Student: How can a nanobody grip a site that combines glutamate-rich helices with a largely hydrophobic strand?

The target is V-type ATP synthase subunit F from an Acholeplasmataceae bacterium: MDNFPRIAIVGTTDQILLFNTVGIRAFQVKDNQEAERAIAELANRKCKLIFLAEDLYEKIPETIEKYHHLPFPILTVLPIDKETKNIGMAKIKQNVENAIGINLF

The starting nanobody is: QVQLQESGGGSVQAGGSLRLSCVASGSTSSIYRTDWYRQAPGKQRELVAGIYSDGSTKYGDFVKGRFTISRDNAKNTVYLQMDSLKPEDTAVYYCAALVRVSEYMVPPYWGHGTQVTVSS

This is the structural model for those sequences.
């Protein structure tokens, strides 16, 4: 079976681009409309997990609520603006896979 | 699991003050930040203020020093002191909590909201 789920991150700053180095596809967006479109497209492509940069999360509560009751995509928040240098990106991947019981790669 | 209950809403005249409370219960030790949002009829929900577990705070641009967020850890309560209220502040105010799990947070827990009405 070809499972095309992916882990993605959506945010407004270029700090998220570092996540491409660990297989988390980064989508830098300029405003809330772009964020909503990116999340909807990721959901349509069967993305399983979307990280939201914290600064984006606080701007799109209605968008987040749309997906709260769905099994996928799972939306979660990363505090990358405070912890970018200290984020264990490989650990993030492993902990997520363990916590939700899904092999996302 | 975290449950949130807002209180302290009501009607006041422009220029008046209200203090909102958000009481958290359940697994509260993992709360990373607690926020106040507001939503006026026909408008999108917007951030008013947030307080992090380390005590640091942030505010929406429209606040301009009129509102203050604070926390009483002994009571698991976050407050929003709203001073110099304007009719434009009329909205339902919601408490939201982000809970940390390892390196990330789960989707926010929301309270039920409390109505604030400011008359001219």
């Amino acid at each position: 079976m070809d499972n095309f789920p992916r882990i993605a991150i959506v945010g407004t700053t270029d700090q998220i681009l570092l996540f491409n180095t660990v297989g988390i596809r980064a989508f830098q967006v300029k405003d809330n409309q772009e964020a909503e479109r990116a999340i909807a497209e990721l959901a349509n492509r069967k993305c399983k997990l979307i990280f939201l940069a914290e600064d984006l999360y606080e701007k799109i509560p209605e968008t987040i609520e749309k997906y709260h009751h769905l099994p996928f995509p799972i939306l979660t928040v990363l505090p990358i603006d405070k912890e970018t240098k200290n984020i264990g990106m490989a650990k993030i991947k492993q902990n997520v896979e363990n916590a939700i019981g899904i092999n996302l790669f | 699991q975290v449950q949130l209950q807002e209180s302290g809403g009501g009607s006041v005249q422009a220029g008046g003050s209200l203090r909102l409370s958000c009481v958290a219960s359940g697994s509260t030790s993992s709360i990373y930040r607690t926020d106040w949002y507001r939503q006026a009829p026909g408008k999108q929900r917007e951030l008013v203020a947030g307080i992090y577990s380390d005590g640091s705070t942030k505010y929406g641009d429209f606040v301009k020093g009129r509102f203050t967020i604070s926390r009483d850890n002994a009571k698991n309560t976050v407050y929003l002191q709203m001073d110099s209220l304007k009719p434009e502040d009329t909205a339902v105010y919601y408490c939201a909590a982000l809970v940390r799990v390892s390196e990330y947070m789960v989707p926010p827990y929301w309270g039920h909201g409390t109505q604030v009405t400011v008359s001219s």

Tutor: It needs both polar and nonpolar contacts. Numbering each chain sequentially, without an antibody scheme, binder Arg33 pairs with target Glu54 and Glu58, while the CDR3 loop reaches the strand around target Val77. However plausible, all structures and binding effects here are computed, not measured.

Student: What comes of giving the binder glycine in place of Ser56, tryptophan in place of Leu98 and serine in place of Pro107?

Tutor: Predicted affinity falls sharply. Leu98 rests against target Tyr57, where tryptophan may be too bulky, but no reliable pose emerges to confirm that.

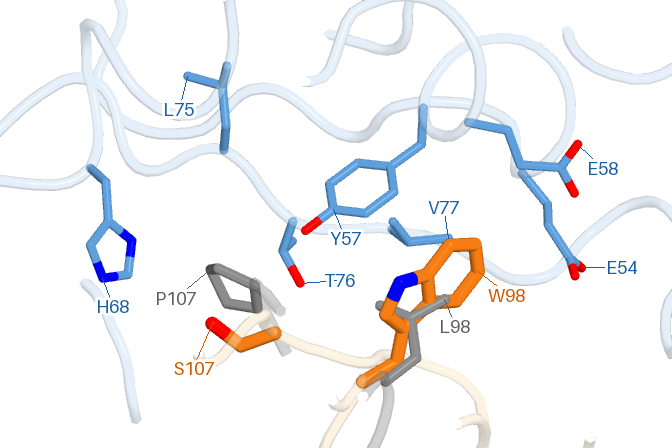
Tryptophan replaces Leu98 and serine Pro107 near target Tyr57 and His68, with old side chains gray, new ones orange and target residues blue. Here and below, any dashes link polar atoms that lie close in one sampled model; only those that persist from model to model count as bonds in the text.

Student: And glutamate in place of Asp35, tyrosine in place of Lys58, isoleucine in place of Leu98 and phenylalanine in place of Glu103?

Tutor: There is a large fall in predicted affinity, with no dependable pose. Losing Lys58's salt bridge to target Glu58 may contribute.

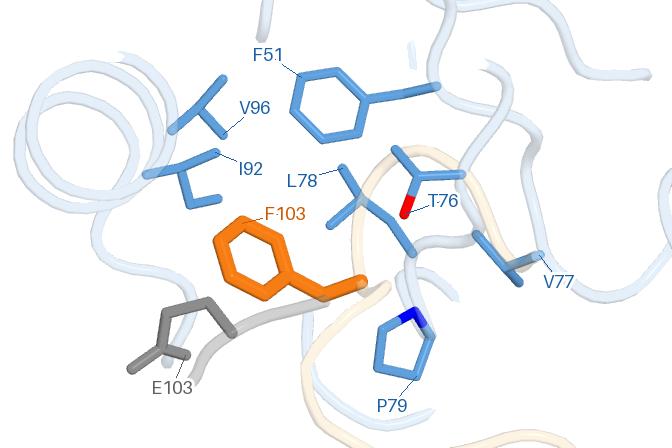
Phenylalanine replaces Glu103, overlaid on the earlier pose near target Pro79 and Ile92.

Student: What about glutamate in place of Tyr32, lysine in place of Arg100, tyrosine in place of Ser102 and arginine in place of Tyr104?

Tutor: Predicted affinity falls steeply. The placement is uncertain, but glutamate could repel target Glu54, and arginine brings charge where Tyr104 meets target Phe51 and Val96.

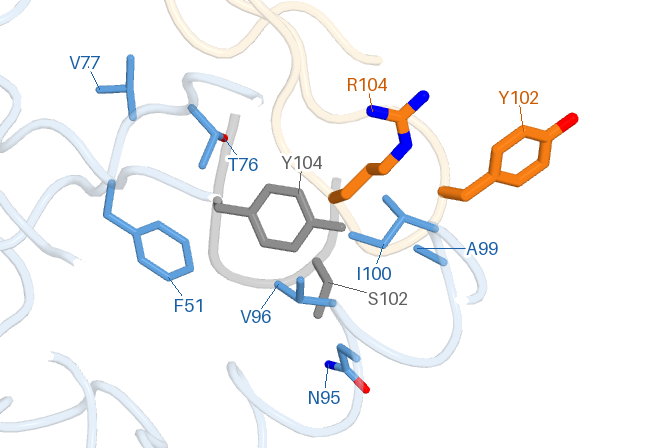
Arginine replaces Tyr104 and tyrosine Ser102, overlaid on the earlier pose near target Phe51 and Asn95.

Student: Lysine in place of Arg33, arginine in place of Lys58 and isoleucine in place of Tyr104?

Tutor: Although the charges are preserved, predicted affinity falls far, leaving no trustworthy pose. Salt-bridge geometry or the aromatic ring may matter.

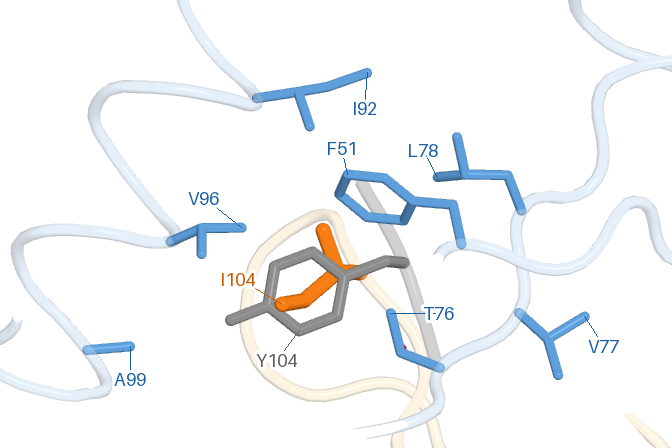
Isoleucine replaces Tyr104, overlaid on the earlier pose near target Phe51 and Val96.

Student: Glutamine in place of Tyr52, histidine in place of Lys58, methionine in place of Tyr104 and glycine in place of Met105?

Tutor: Predicted affinity falls heavily, and the variant cannot be placed reliably. Glycine removes the side chain lying against target Val77 and Pro79, and may loosen the loop.

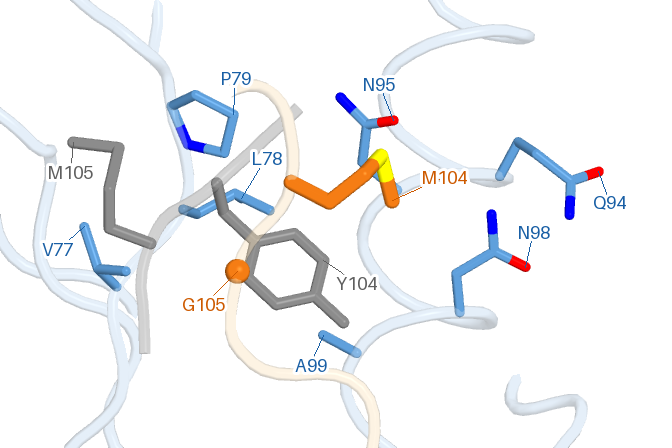
Methionine replaces Tyr104 and glycine Met105 near target Val77 and Pro79.

Student: How about leucine in place of Tyr52, leucine in place of Met105 and alanine in place of Pro108?

Tutor: Again predicted affinity falls sharply, without a clear pose. Leucine cannot reproduce Tyr52's hydrogen bond to target Glu54, which is one possible cost.

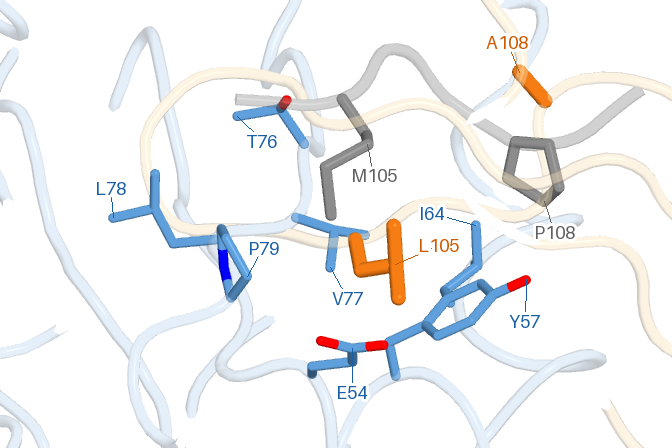
Leucine replaces Met105 and alanine Pro108, overlaid on the earlier pose near target Tyr57 and Val77.

Student: Tryptophan in place of Arg100, leucine in place of Val106 and arginine in place of Pro107?

Tutor: Predicted affinity rises greatly, and this becomes the working design. The old residues only graze the target. Now Trp100 lies against target Pro79, while Leu106 covers target Val77 and Pro79 and pairs backbones with that valine. Arg107 makes little contact, so better strand coverage is the likely explanation, though no replacement is isolated.

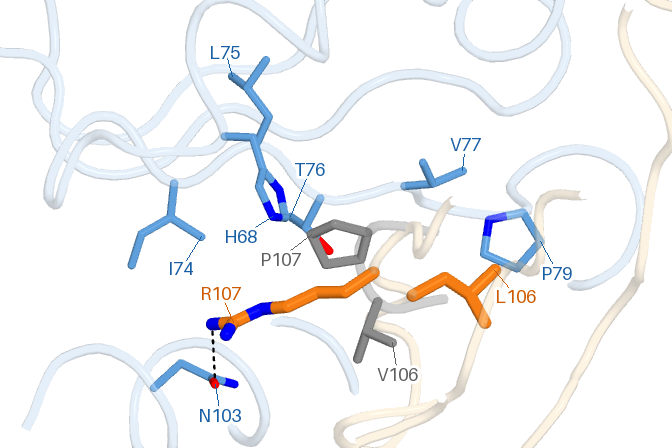
Leucine replaces Val106 and arginine Pro107 near target Thr76, Val77 and Pro79.

Student: Glycine in place of Ser30, isoleucine in place of Val101, alanine in place of Ser102 and aspartate in place of Pro108?

Tutor: Predicted affinity rises, and all four join the working design. Asp108 keeps the contact with target Tyr57 and adds a hydrogen bond to target His68, perhaps outweighing Ser102's lost bond to target Asn103. Positions 30 and 101 make no lasting contact.

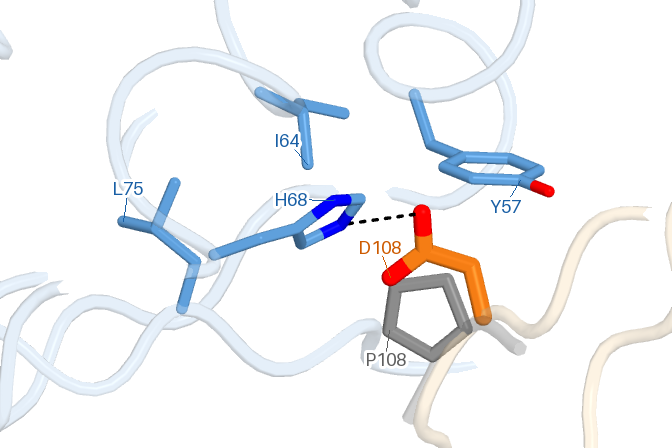
Aspartate replaces Pro108 near target Tyr57 and His68.

Student: What follows from phenylalanine in place of Tyr104, serine in place of Leu106, proline in place of Arg107 and phenylalanine in place of Asp108?

Tutor: A steep fall in predicted affinity, and a shifted pose. The ring at 104 moves toward target Leu49 and Phe51, and hydrogen bonds to target Asn95, Thr76, Val77 and His68 disappear from the replaced positions.

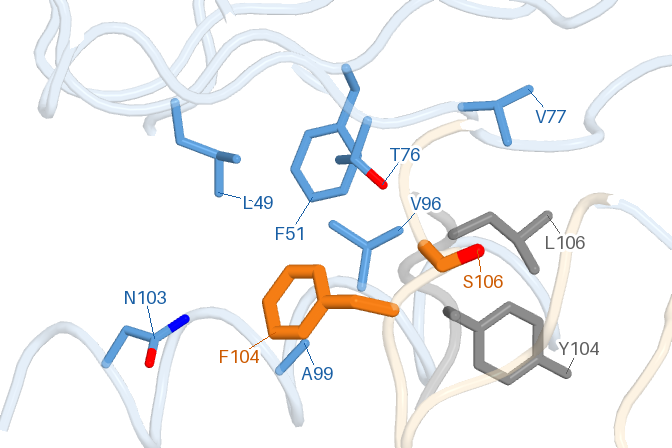
Phenylalanine replaces Tyr104 and serine Leu106 near target Phe51 and Val77.

Student: Glycine in place of Tyr32, serine in place of Arg33, and asparagine in place of both Tyr104 and Asp108?

Tutor: Predicted affinity falls far, with no convincing pose. Serine cannot supply Arg33's two salt bridges, and two contacting rings vanish too.

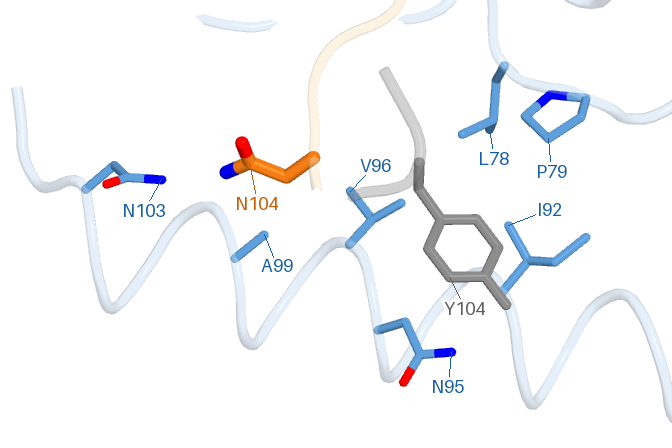
Asparagine replaces Tyr104, overlaid on the earlier pose near target Ile92 and Val96.

Student: Serine in place of Asp35, proline in place of Leu98 and asparagine in place of Asp108?

Tutor: The fall in predicted affinity is large, and the pose unresolved. Leu98 touches target Tyr57 and Val77, and proline might distort the backbone there.

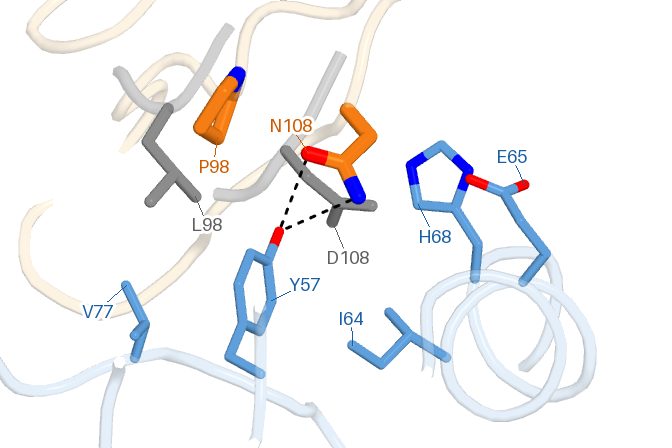
Asparagine replaces Asp108 and proline Leu98 near target Tyr57 and His68.

Student: Alanine in place of Arg33, serine in place of Lys58, and tyrosine in place of both Asp35 and Leu98?

Tutor: Predicted affinity falls heavily. No pose is dependable, but both positive partners of target Glu58 are gone, and the rings may crowd target Tyr57.

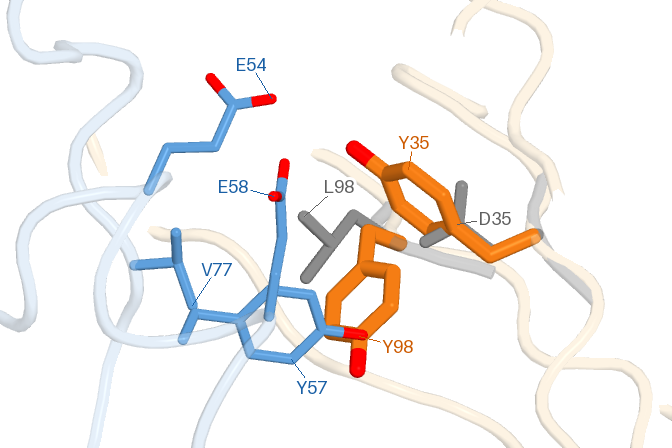
Tyrosines replace Leu98 and Asp35, overlaid on the earlier pose near target Tyr57 and Glu58.

Student: Phenylalanine in place of Tyr32, glycine in place of Ala96, histidine in place of Leu98 and asparagine in place of Tyr104?

Tutor: This variant's predicted affinity falls sharply, and its placement is unclear. Phenylalanine lacks a hydroxyl for target Glu54, while polar residues at 98 and 104 probably weaken hydrophobic packing.

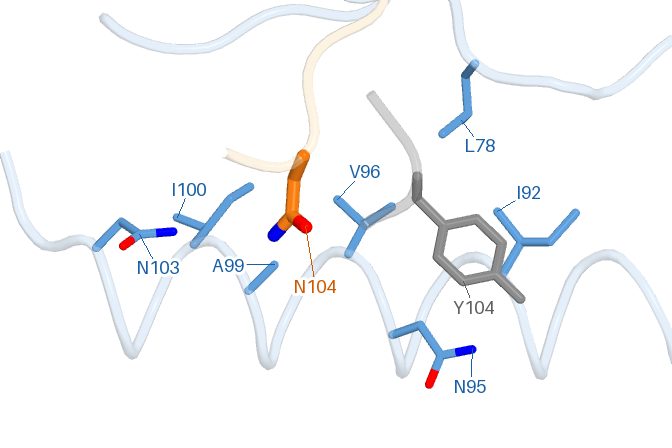
Asparagine replaces Tyr104, overlaid on the earlier pose near target Leu78 and Asn95.

Student: Arginine in place of Leu98, tyrosine in place of Trp100, valine in place of Leu106 and tryptophan in place of Asp108?

Tutor: Predicted affinity falls a long way. Arg98 gains a salt bridge to target Glu54, but the binder shifts, Tyr32 loses its contacts, and positions 100 and 106 largely release target Pro79. The new charge pair apparently cannot compensate.

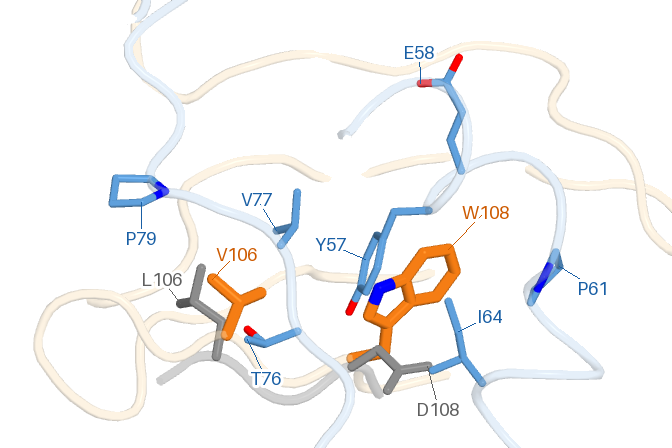
Valine replaces Leu106 and tryptophan Asp108 near target Tyr57 and Val77.

Student: Arginine in place of Tyr32, asparagine in place of Lys58, and histidine in place of both Tyr52 and Asp108?

Tutor: Here too predicted affinity falls steeply. Arg32 pairs with target Glu54, but His52 loses the bond to that residue, Asn58 the salt bridge to target Glu58, and His108 the bond to target His68.

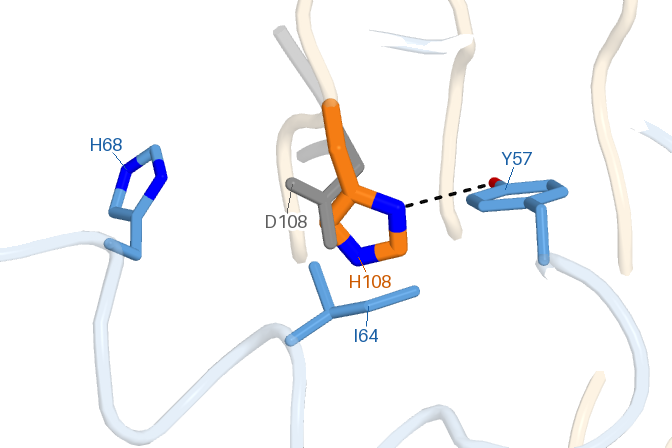
Histidine replaces Asp108 near target Tyr57, Ile64 and His68.

Student: Phenylalanine in place of Leu98, asparagine in place of Tyr104, methionine in place of Leu106 and serine in place of Asp108?

Tutor: Predicted affinity falls greatly. Tyr104 spans target Leu78, Pro79, Ile92, Asn95 and Val96, of which asparagine reaches only Asn95. Lost hydrogen bonds to target Val77 and His68 may add to the cost.

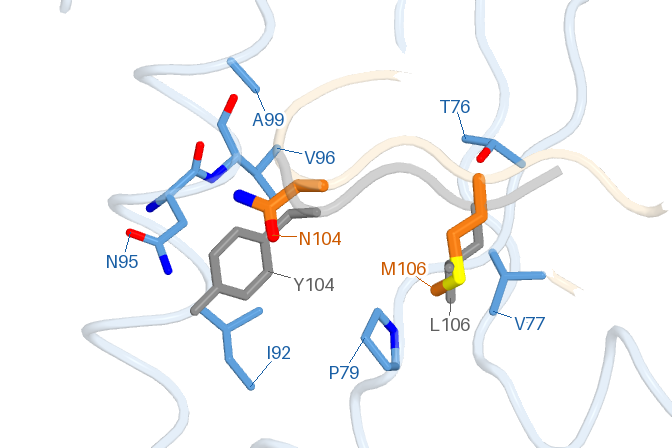
Asparagine replaces Tyr104 and methionine Leu106 near target Val77 and Asn95.

Student: Glutamate in place of Tyr32, phenylalanine in place of Tyr104, lysine in place of Leu106 and glutamine in place of Arg107?

Tutor: They bring a large fall in predicted affinity, with no reliable pose. An acid beside target Glu54 and a charge against target Val77 both seem unfavorable.

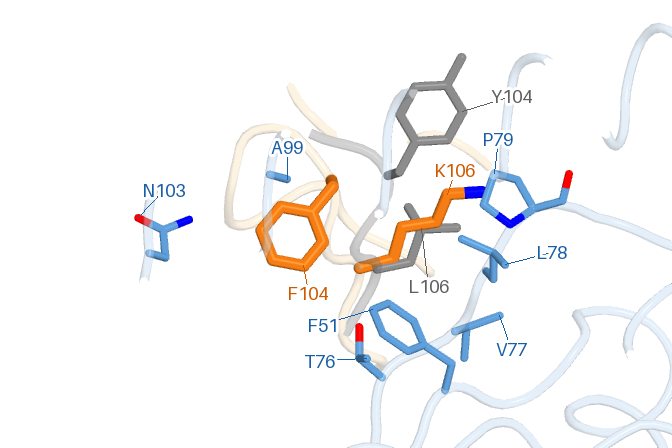
Phenylalanine replaces Tyr104 and lysine Leu106, overlaid on the earlier pose near target Val77 and Pro79.

Student: Serine in place of Arg33, alanine in place of Leu106 and glutamine in place of Arg107?

Tutor: Predicted affinity falls sharply. The pose is uncertain, but removing Arg33's salt bridges and Leu106's bulk plausibly weakens both halves of the interface.

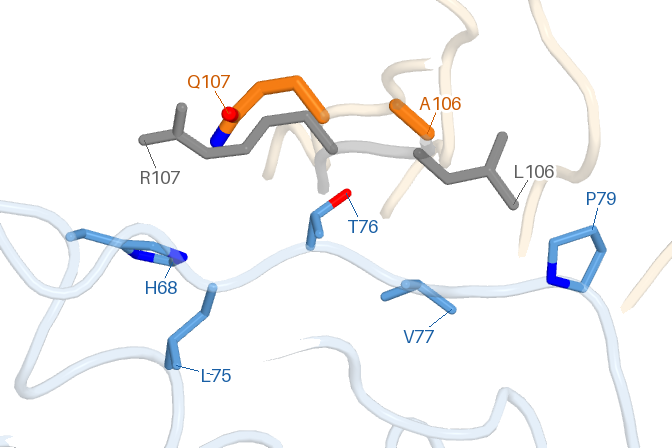
Alanine replaces Leu106 and glutamine Arg107, overlaid on the earlier pose near target His68 and Val77.

Student: Which design is best overall?

Tutor: The working design with Gly30, Trp100, Ile101, Ala102, Leu106, Arg107 and Asp108. Its interface is confidently modelled, and its predicted affinity is far above the start.

Its sequence is: QVQLQESGGGSVQAGGSLRLSCVASGSTSGIYRTDWYRQAPGKQRELVAGIYSDGSTKYGDFVKGRFTISRDNAKNTVYLQMDSLKPEDTAVYYCAALVWIAEYMLRDYWGHGTQVTVSS

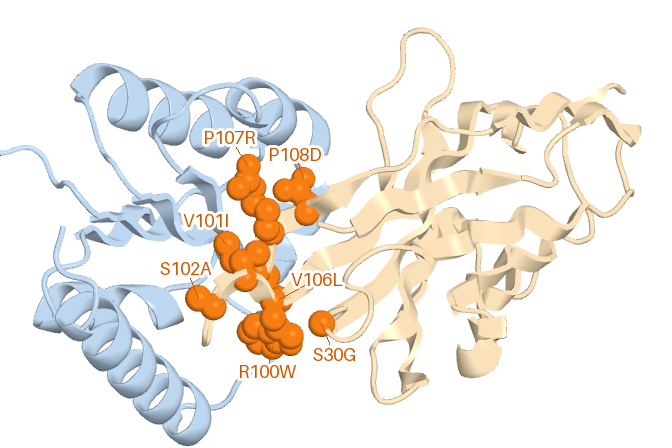
The final complex shows the target pale blue, the binder pale orange and the changed side chains as orange spheres.

Student: So what does this target want from a binder?

Tutor: For target Glu54 and Glu58, the predictions favor positive Arg33 and Lys58 with hydrogen-bonding Tyr32 and Tyr52. Across target Tyr57, Val77 and Pro79, they favor hydrophobic Leu98, Trp100 and Leu106, the last pairing with the strand's backbone. They also favor a large ring with a hydroxyl at 104, nonpolar Met105 against target Phe51, and a short acid at 108 for target His68. Framework Tyr37, Arg45 and Trp110, never varied, surround target Pro61.

The predictions disfavor stripping the positive charges, putting acid at 32, shrinking 104 or 106, or disturbing Leu98. Because replacements always come in groups, each preference remains an inference.